The target was a DUF2591 domain-containing protein from Pseudomonas.

Target sequence: MIELETAALEGEPLGWAVGIALGLHLEVAPPEYGNCWRTFARYRYIATERIARYNPHEDWALGGPVSEMLELSTGPAEWDRDGKCVLRRAQAKGTDVCFEHASQLVASMRAVVYARLGRTVLVPKELC

Starting antibody Fv, numbered sequentially along each chain: VH: QVQLQQSGPELVKPGVSVKISCKASGYTFTDYIMYWVKQRPGQGLEWIGWIDIYLGTTKYNEKFKGKATLTADTSSSTASMQLSSLTSEDSAVYFCARSFDFAGDYWGQGTSVTVSS VL: DIVLTQSPASLAVSLGQRATISCRASESLTDNGKISLNWYQQKPGQPPKLLIYRASNLESGIPARFSGSGSRTDFTLTINPVEADDVATYYCQQTLKWPFTFGSGTKLEIK

Here is the predicted structure of the unmutated complex.
């Protein structure tokens, strides 16, 4: 496990941190078929369990409900000289920091991690 | 590197208003809340309030409502506090501080305000 | 408002020894596992300097001889070993509820 700054999280470390912030049971899978180490969530039910890819930083189906649950304030933050949006921002209700990234999901998931876990988070070395 | 540079000392008469500025550099000004703290000589620290730079919204300690007004100018990366209707009780050193996890992680150098009769 | 009571008001400690500073809150500062208590050092003519956030987390660039502990209403800042550079006033701060409040301060001196 290594400590990373929430504002610098992206990729698999960010997905892991979001899963931890939500209290999910997470596992990392070793590289195969050209994939790096990746995060999976284990969901347990009375008669069964499911293991599924956990990548809310790039999958709106995972990140969108979390964003709504924490009542994120989101939107564009910066435009280039041609008027194209190049940075997006997100801030969770009741927090004092706004997070920016080219990807709205990354900015949003950083805001989620900050709201639940704060300035830093522990992440498995394998994901880095 | 994060730096908060405050305006210089003020020596003023009772009943006037003063405006203290706090210029930020080394970080994205609109991403952090700025809060302000009062310290009278030989006394502790009092939290005045904060301003959300991006939204322009404010929260004030009830003690300072009507006394302090917090504003920000994003084009110059400057937060400001206006103190109105000054009395001797307002003589103090005033600090701006950047909020991170609601702690003041970086502070301005302080601005001394002296209200003389 | 949440009142923070610091003790002692002043403390004299020999170089190389341990200093212990207490902060007691009028209500619990622990909410949903989050502790909203910070520690600052302030030297004369200087702004406060953040030492510890969330009761026990060392701020970047602060020497490891500073540590914080406690939960709910009782918190402690420990300096071990005390060095000459540590002569200052120390403040706790709560950020759980508006208005944010500070303790009255503890002045540390070298014996």
């Amino acid at each position: 496990m290594i400590e990373l700054e929430t504002a610098a999280l992206e990729g698999e470390p960010l997905g892991w941190a979001v899963g931890i912030a939500l209290g999910l049971h997470l596992e990392v899978a070793p590289p195969e078929y050209g994939n790096c180490w990746r995060t999976f969530a284990r969901y347990r039910y009375i008669a069964t369990e499911r293991i599924a890819r956990y990548n809310p930083h790039e999958d709106w189906a995972l990140g969108g409900p979390v964003s709504e649950m924490l009542e994120l304030s989101t939107g564009p933050a910066e435009w280039d000289r041609d008027g194209k949006c190049v940075l997006r921002r997100a801030q969770a209700k009741g927090t004092d920091v706004c997070f920016e990234h080219a990807s709205q999901l990354v900015a949003s998931m950083r805001a989620v991690v900050y709201a639940r876990l704060g300035r830093t988070v522990l992440v498995p070395k394998e994901l880095c | 590197q994060v730096q908060l540079q405050q305006s210089g000392p003020e020596l003023v008469k009772p009943g006037v208003s003063v405006k203290i500025s706090c210029k930020a550099s080394g970080y994205t000004f609109t991403d952090y809340i700025m809060y302000w703290v009062k310290q009278r000589p030989g006394q502790g620290l009092e939290w005045i309030g904060w301003i959300d730079i991006y939204l322009g919204t404010t929260k004030y300690n009830e003690k300072f409502k009507g006394k302090a007004t917090l504003t920000a100018d994003t084009s110059s990366s400057t937060a400001s506090m206006q103190l109105s209707s000054l009395t001797s009780e307002d003589s103090a050193v005033y600090f701006c501080a950047r909020s991170f996890d609601f702690a003041g992680d970086y502070w301005g150098q302080g601005t001394s305000v002296t209200v003389s009769s | 408002d949440i009142v923070l009571t610091q003790s002692p008001a002043s403390l004299a400690v020999s170089l190389g020894q341990r200093a212990t500073i207490s902060c007691r809150a009028s209500e619990s500062l622990t909410d949903n596992g989050k502790i909203s208590l910070n520690w600052y050092q302030q030297k004369p003519g200087q702004p406060p300097k953040l030492l510890i956030y969330r009761a026990s987390n060392l701020e970047s660039g602060i020497p490891a001889r500073f540590s914080g502990s406690g939960s709910r209403t009782d918190f402690t800042l420990t300096i071990n070993p005390v060095e000459a550079d540590d002569v200052a006033t120390y403040y706790c701060q709560q950020t759980l509820k508006w208005p944010f409040t500070f303790g009255s301060g503890t002045k540390l001196e070298i014996k």

All structures and effects on binding below are a computational model's estimates, presumably reasonable but never measured.

## Variant 1: VH 100, VL 32

Alanine in place of VH Phe100, with serine in place of VL Asn32, was predicted to weaken binding. VH Phe100 had rested against target Val97, Tyr114 and Arg119, while VL Asn32 had no stable contact. The variant could not be placed reliably on the target. Loss of the ring was the likelier cause, though neither change was tested alone.

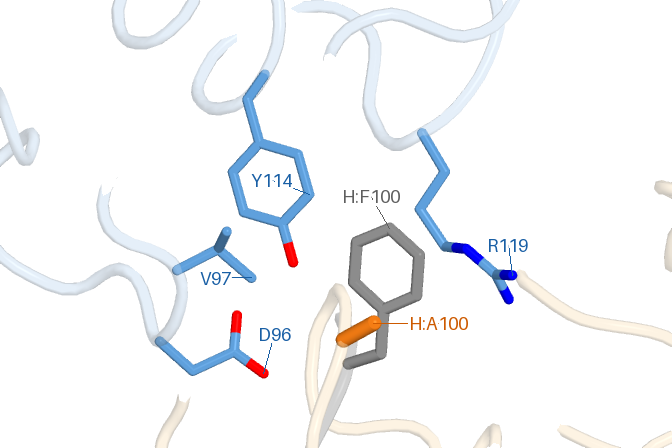
Alanine (orange) in place of VH Phe100 (gray), with target Asp96, Val97, Tyr114 and Arg119 (blue). Only one of the repeated predictions is pictured each time, with dashes for its possible hydrogen bonds; the text follows the consensus of the predictions, so the two can differ.

## Variant 2: VH 54

Tryptophan in place of VH Tyr54 was predicted to strengthen binding greatly, and this variant became the working design. The CDR-H2 tyrosine had packed only against target Arg89, whereas tryptophan also reached Ser73, Thr74, Gln91 and Cys98. Its larger ring probably covered this mostly β-strand surface better. Hydrogen bonds also appeared from VH Asp52 to target Gln91 and from VL Lys34 to the backbone of target Ala115.

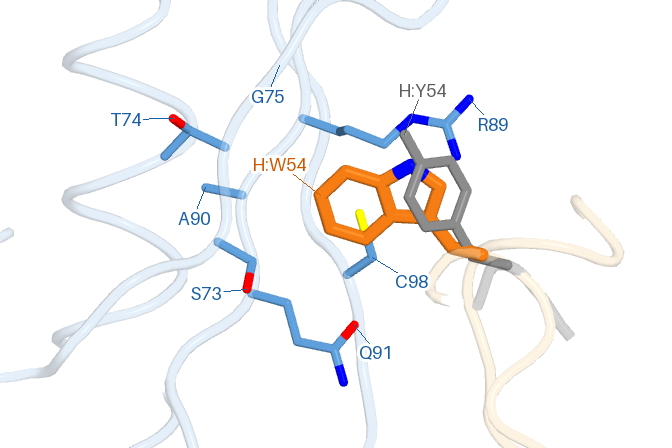
Tryptophan in place of VH Tyr54, with target Ser73, Thr74, Arg89, Gln91 and Cys98.

## Variant 3: VH 102

Aspartate in place of VH Phe102 was strongly disfavored by the calculation and was dropped. The ring had lain along target Gly94, Thr95 and Asp96. Aspartate kept the backbone hydrogen bond to target Asp96 but lost that packing and brought two negative charges together, both plausible costs.

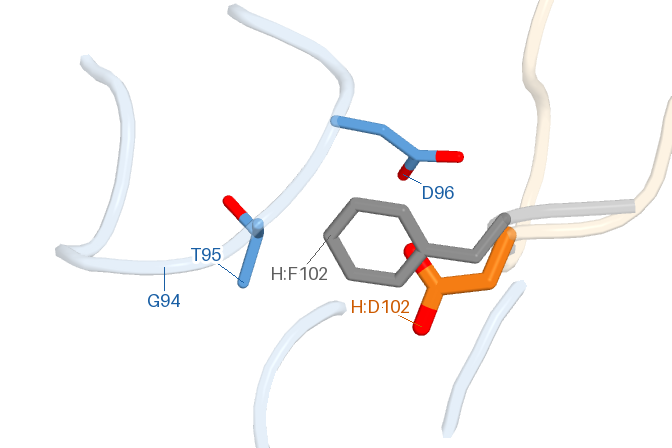
Aspartate in place of VH Phe102, with target Gly94, Thr95 and Asp96.

## Variant 4: VH 100

With glutamine in place of VH Phe100, predicted binding was sharply reduced, so the working design stood. No dependable complex emerged. In this sequence context, the ring's packing against target Val97, Tyr114 and Arg119 seemed hard to give up.

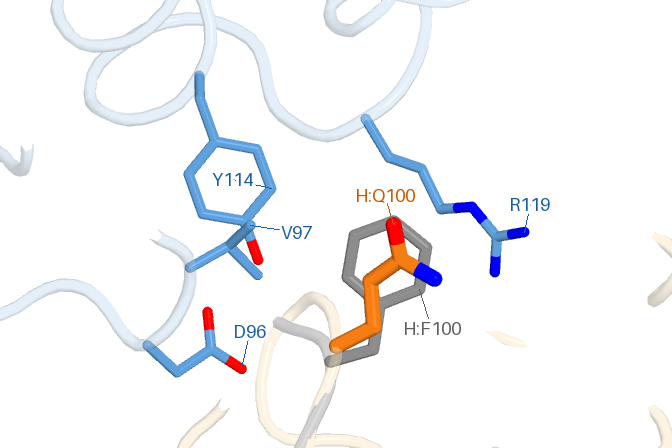
Glutamine in place of VH Phe100, with target Val97, Tyr114 and Arg119.

## Variant 5: VH 100 and 101, VL 53 and 59

Leucine in place of VH Phe100, asparagine in place of VH Asp101, valine in place of VL Tyr53 and proline in place of VL Glu59 were together computed to be highly unfavorable and were discarded. All four original residues had touched target Arg119, VL Glu59 through a salt bridge. Removing rings and negative charges around an arginine could explain the result, but the modelled arrangement was uncertain.

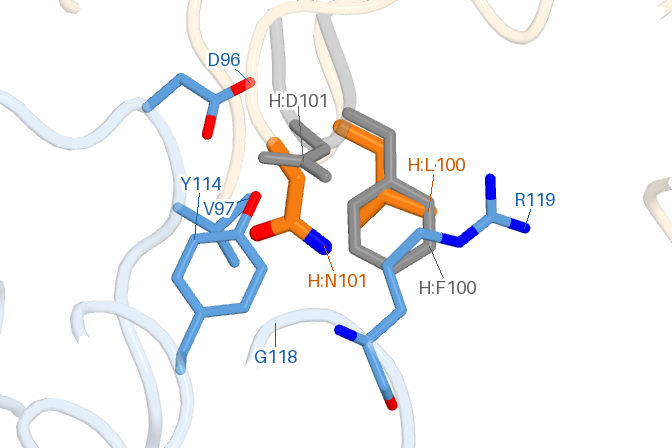
Leucine and asparagine in place of VH Phe100 and Asp101, overlaid on the earlier pose, with target Tyr114 and Arg119.

## Variant 6: VH 55, 100 and 102, VL 53

This variant had aspartate in place of VH Leu55, histidine in place of VH Phe100, leucine in place of VH Phe102 and threonine in place of VL Tyr53. It was predicted to weaken binding greatly and was set aside. VH Leu55 had only grazed the target, but the three rings had covered target Gly94 to Val97, Tyr114 and Arg119. No trustworthy structure showed which loss mattered.

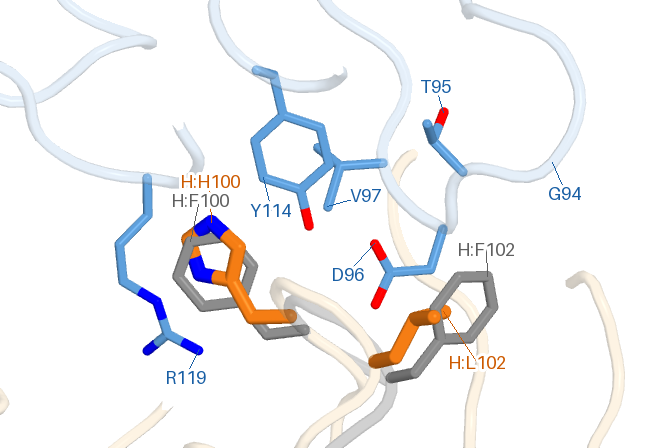
Histidine and leucine in place of VH Phe100 and Phe102, with target Gly94 to Val97, Tyr114 and Arg119.

## Variant 7: VH 32

Leucine in place of VH Tyr32 greatly reduced predicted binding and was not kept. This CDR-H1 tyrosine had packed against target Val97. A shorter, branched side chain may have failed to supply that contact, although the variant's placement was unresolved.

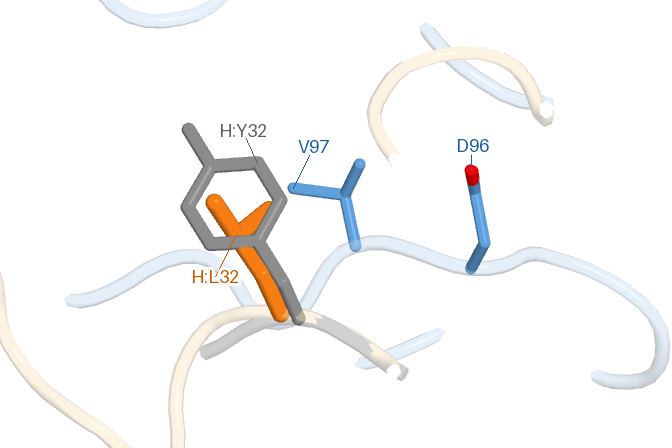
Leucine in place of VH Tyr32, with target Asp96 and Val97.

## Variant 8: VH 31 and 101

Asparagine in place of VH Asp31, with glutamate in place of VH Asp101, was disfavored by the calculation and left behind. Locally, both looked helpful. Asparagine removed a negative charge near target Glu100 and hydrogen-bonded to it and to target Arg89, while glutamate added packing against target Tyr114 and Gly118. However, VH Trp54 lost contact with target Thr74, Gln91 and Cys98, which may have outweighed those gains.

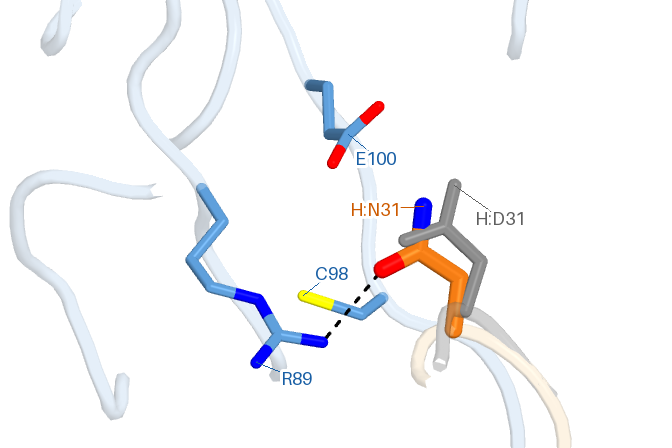
Asparagine in place of VH Asp31, with target Arg89, Cys98 and Glu100.

## Variant 9: VH 32, VL 59

Isoleucine in place of VH Tyr32 and glutamine in place of VL Glu59 were computed to be very unfavorable, and the pair was rejected. The changes removed the ring beside target Val97 and the charge paired with target Arg119. Either could have mattered, and the binding geometry remained unclear.

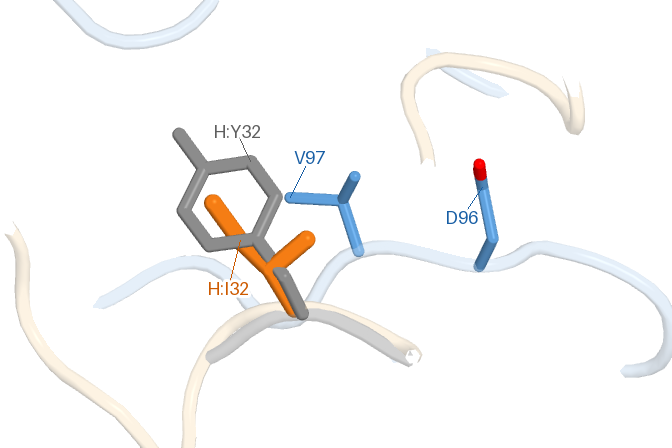
Isoleucine in place of VH Tyr32, overlaid on the earlier pose, with target Asp96 and Val97.

## Variant 10: VH 31, 52, 100 and 101

VH received asparagine in place of both Asp31 and Asp52, glutamine in place of Phe100 and glutamate in place of Asp101. Predicted binding was improved, and all four entered the working design.

VH Asn31 replaced a like-charge encounter with a hydrogen bond to target Glu100, and VH Asn52 preserved the bond to target Gln91. VH Gln100 lost target Val97 but still touched Tyr114 and Arg119. The longer VH Glu101 formed a salt bridge with target Arg119 and hydrogen-bonded to its backbone.

Three of these changes had been disfavored in variants 4 and 8, so their value evidently depended on context. Unlike variant 8, this combination gained the salt bridge and retained the VH Trp54 packing, which may explain the difference.

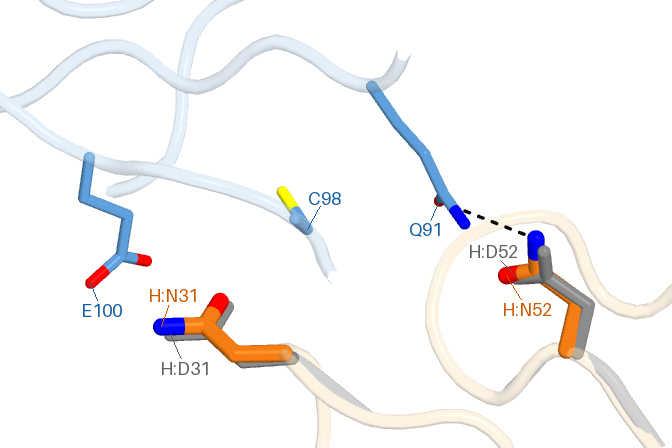
Asparagine in place of VH Asp31 and Asp52, with target Gln91, Cys98 and Glu100.

## Variant 11: VH 32, 99 and 101, VL 34

Proline in place of VH Tyr32, glutamate in place of VH Ser99, tyrosine in place of VH Glu101 and phenylalanine in place of VL Lys34 were predicted to weaken binding severely, and none was retained. The old residues had contacted target Val97, Asp96, Arg119 and Ala115, respectively. No reliable complex was found, so repulsion between the new glutamate and target Asp96 was only one possible cause.

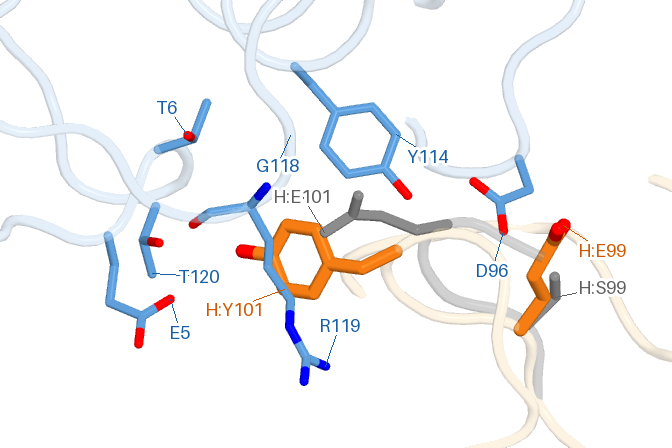
Tyrosine and glutamate in place of VH Glu101 and Ser99, overlaid on the earlier pose, with target Asp96, Tyr114 and Arg119.

## Variant 12: VH 33

Serine in place of VH Ile33 was favored by the calculation and carried forward. It kept isoleucine's contacts with target Asp96 and added a hydrogen bond to that residue's backbone, suggesting that a small hydroxyl suited this polar loop. VH Trp50 also came against target Asp96. These gains apparently outweighed several losses, including the VH Glu101 salt bridge.

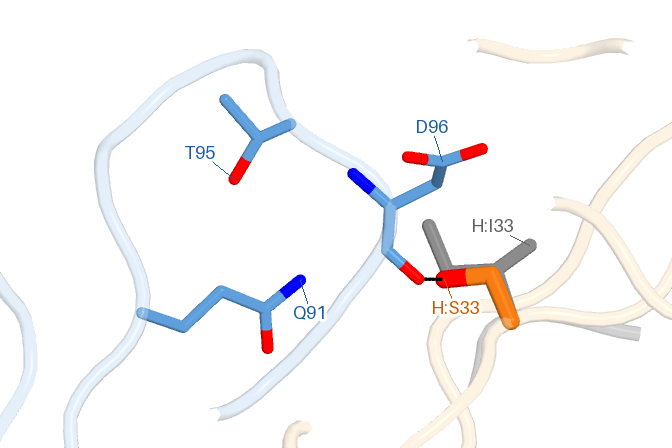
Serine in place of VH Ile33, with target Gln91, Thr95 and Asp96.

## Variant 13: VH 32

Isoleucine in place of VH Tyr32, now alone, was computed to be unfavorable, so tyrosine stayed. Isoleucine lost the packing against target Val97 and merely brushed Asp96. As with leucine, being hydrophobic seemed insufficient without the ring's reach and shape.

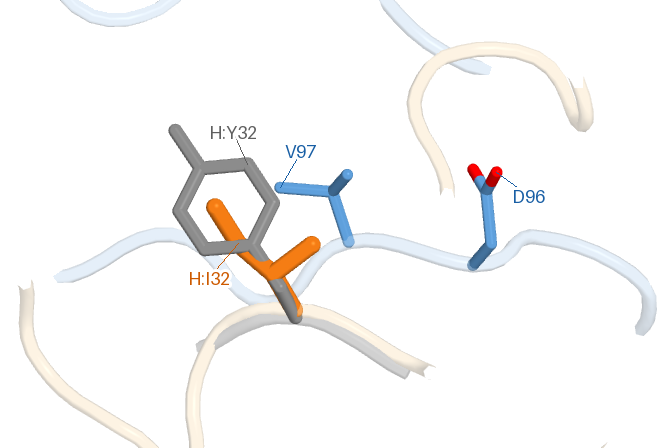
Isoleucine in place of VH Tyr32, with target Asp96 and Val97.

## Variant 14: VH 99, VL 54

With asparagine in place of VH Ser99 and tyrosine in place of VL Arg54, predicted binding was much reduced, and the working design stood. Asparagine still touched target Asp96 but lost serine's hydrogen bond to it. VL Arg54 had made only glancing contacts with target Leu117 and Thr120, so the lost bond was the likelier, though unproven, explanation.

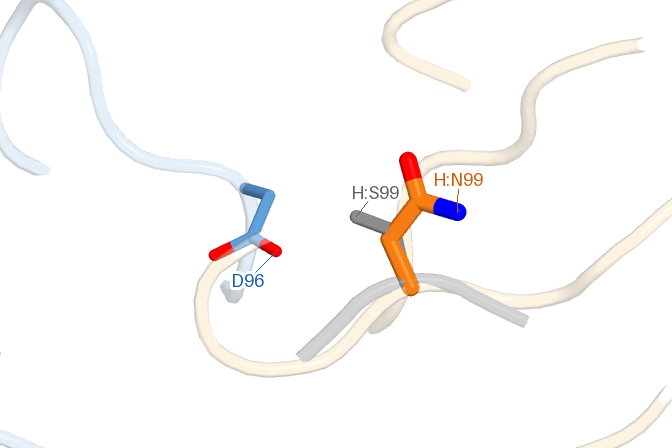
Asparagine in place of VH Ser99, with target Asp96.

## Variant 15: VH 28

Serine in place of VH Thr28 left predicted binding essentially unchanged and was not adopted. Both residues only skimmed target Glu100, so threonine's extra methyl group probably contributed little.

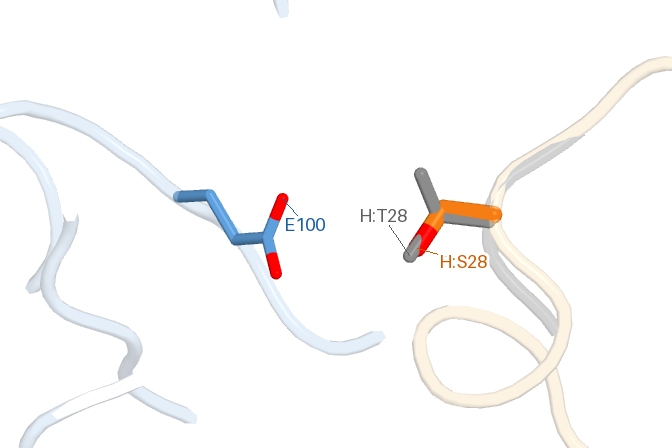
Serine in place of VH Thr28, with target Glu100.

## Variant 16: VH 30 and 50

Isoleucine in place of VH Thr30, with leucine in place of VH Trp50, was predicted to strengthen binding, and both joined the working design. Isoleucine traded a hydrogen bond to target Arg89 for packing, plausibly against the arginine's hydrocarbon stem. Leucine gave up the contact with target Asp96, while VH Asn31 regained packing against target Cys98. Neither change could be credited separately.

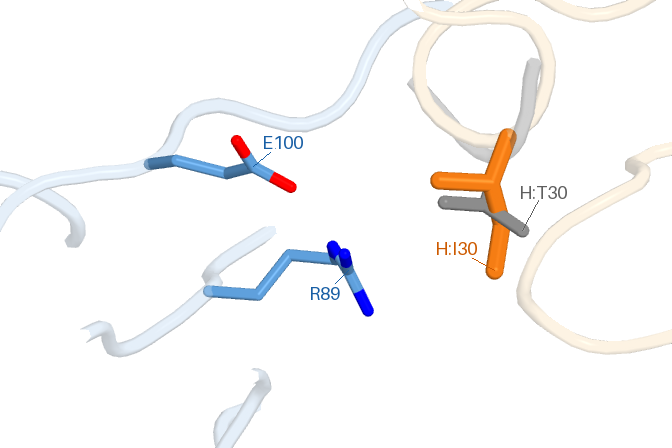
Isoleucine in place of VH Thr30, with target Arg89 and Glu100.

## Variant 17: VH 30 and 99

Threonine in place of VH Ile30 and aspartate in place of VH Ser99 were heavily disfavored by the calculation and were dropped. The variant had no convincing placement. Threonine had been tolerated beside target Arg89 earlier, so suspicion fell on aspartate, which put a negative charge where serine had hydrogen-bonded to target Asp96.

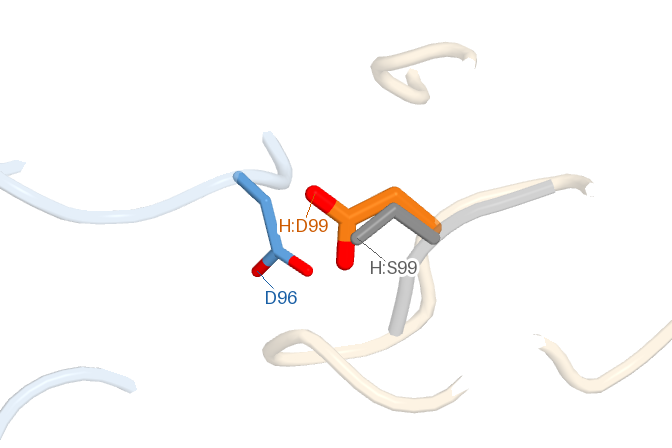
Aspartate in place of VH Ser99, overlaid on the earlier pose, with target Asp96.

## What the predictions favored

Variant 16 was the best design, with predicted binding far stronger than at the start. It carried the changes from variants 2, 10, 12 and 16, all in VH, and its interface was modelled with confidence.

Final design: VH: QVQLQQSGPELVKPGVSVKISCKASGYTFINYSMYWVKQRPGQGLEWIGLINIWLGTTKYNEKFKGKATLTADTSSSTASMQLSSLTSEDSAVYFCARSQEFAGDYWGQGTSVTVSS VL: DIVLTQSPASLAVSLGQRATISCRASESLTDNGKISLNWYQQKPGQPPKLLIYRASNLESGIPARFSGSGSRTDFTLTINPVEADDVATYYCQQTLKWPFTFGSGTKLEIK

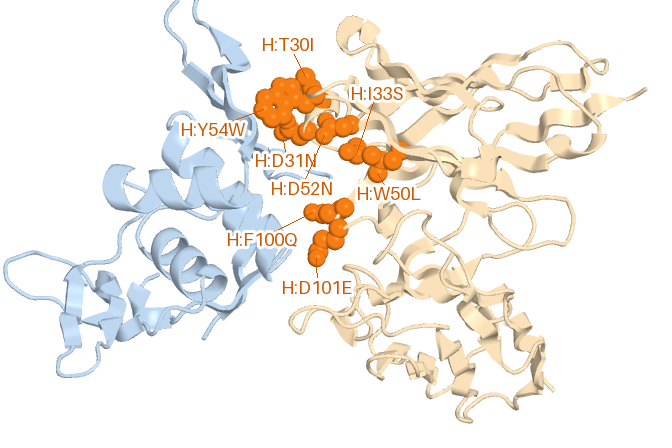
The final complex, with the target pale blue, the binder pale orange and side chains differing from the start as orange spheres.

The predictions favored a binder that surrounded target Asp96 with hydrogen bonds, from small serines at VH 33 and 99 and the backbone of VH 100 to 102. Aromatic rings flanked that loop, VH Tyr32 against target Val97 and VH Phe102 along target Gly94 to Asp96. The largest computed gain came from a broad ring, VH Trp54, over target Ser73, Arg89 and Gln91.

Target Arg119 was best met by acidic and aromatic partners: VH Glu101, VL Glu59 and VL Tyr53. Support for VH Glu101, for neutral amides at VH 31, 52 and 100, and for aliphatic residues at VH 30 and 50 came only from combinations.

The calculations argued against negative charge beside target Asp96, losing the rings at VH 32 or 102, replacing VH Phe100 without compensating changes, and gaining local contacts at the expense of VH Trp54's packing.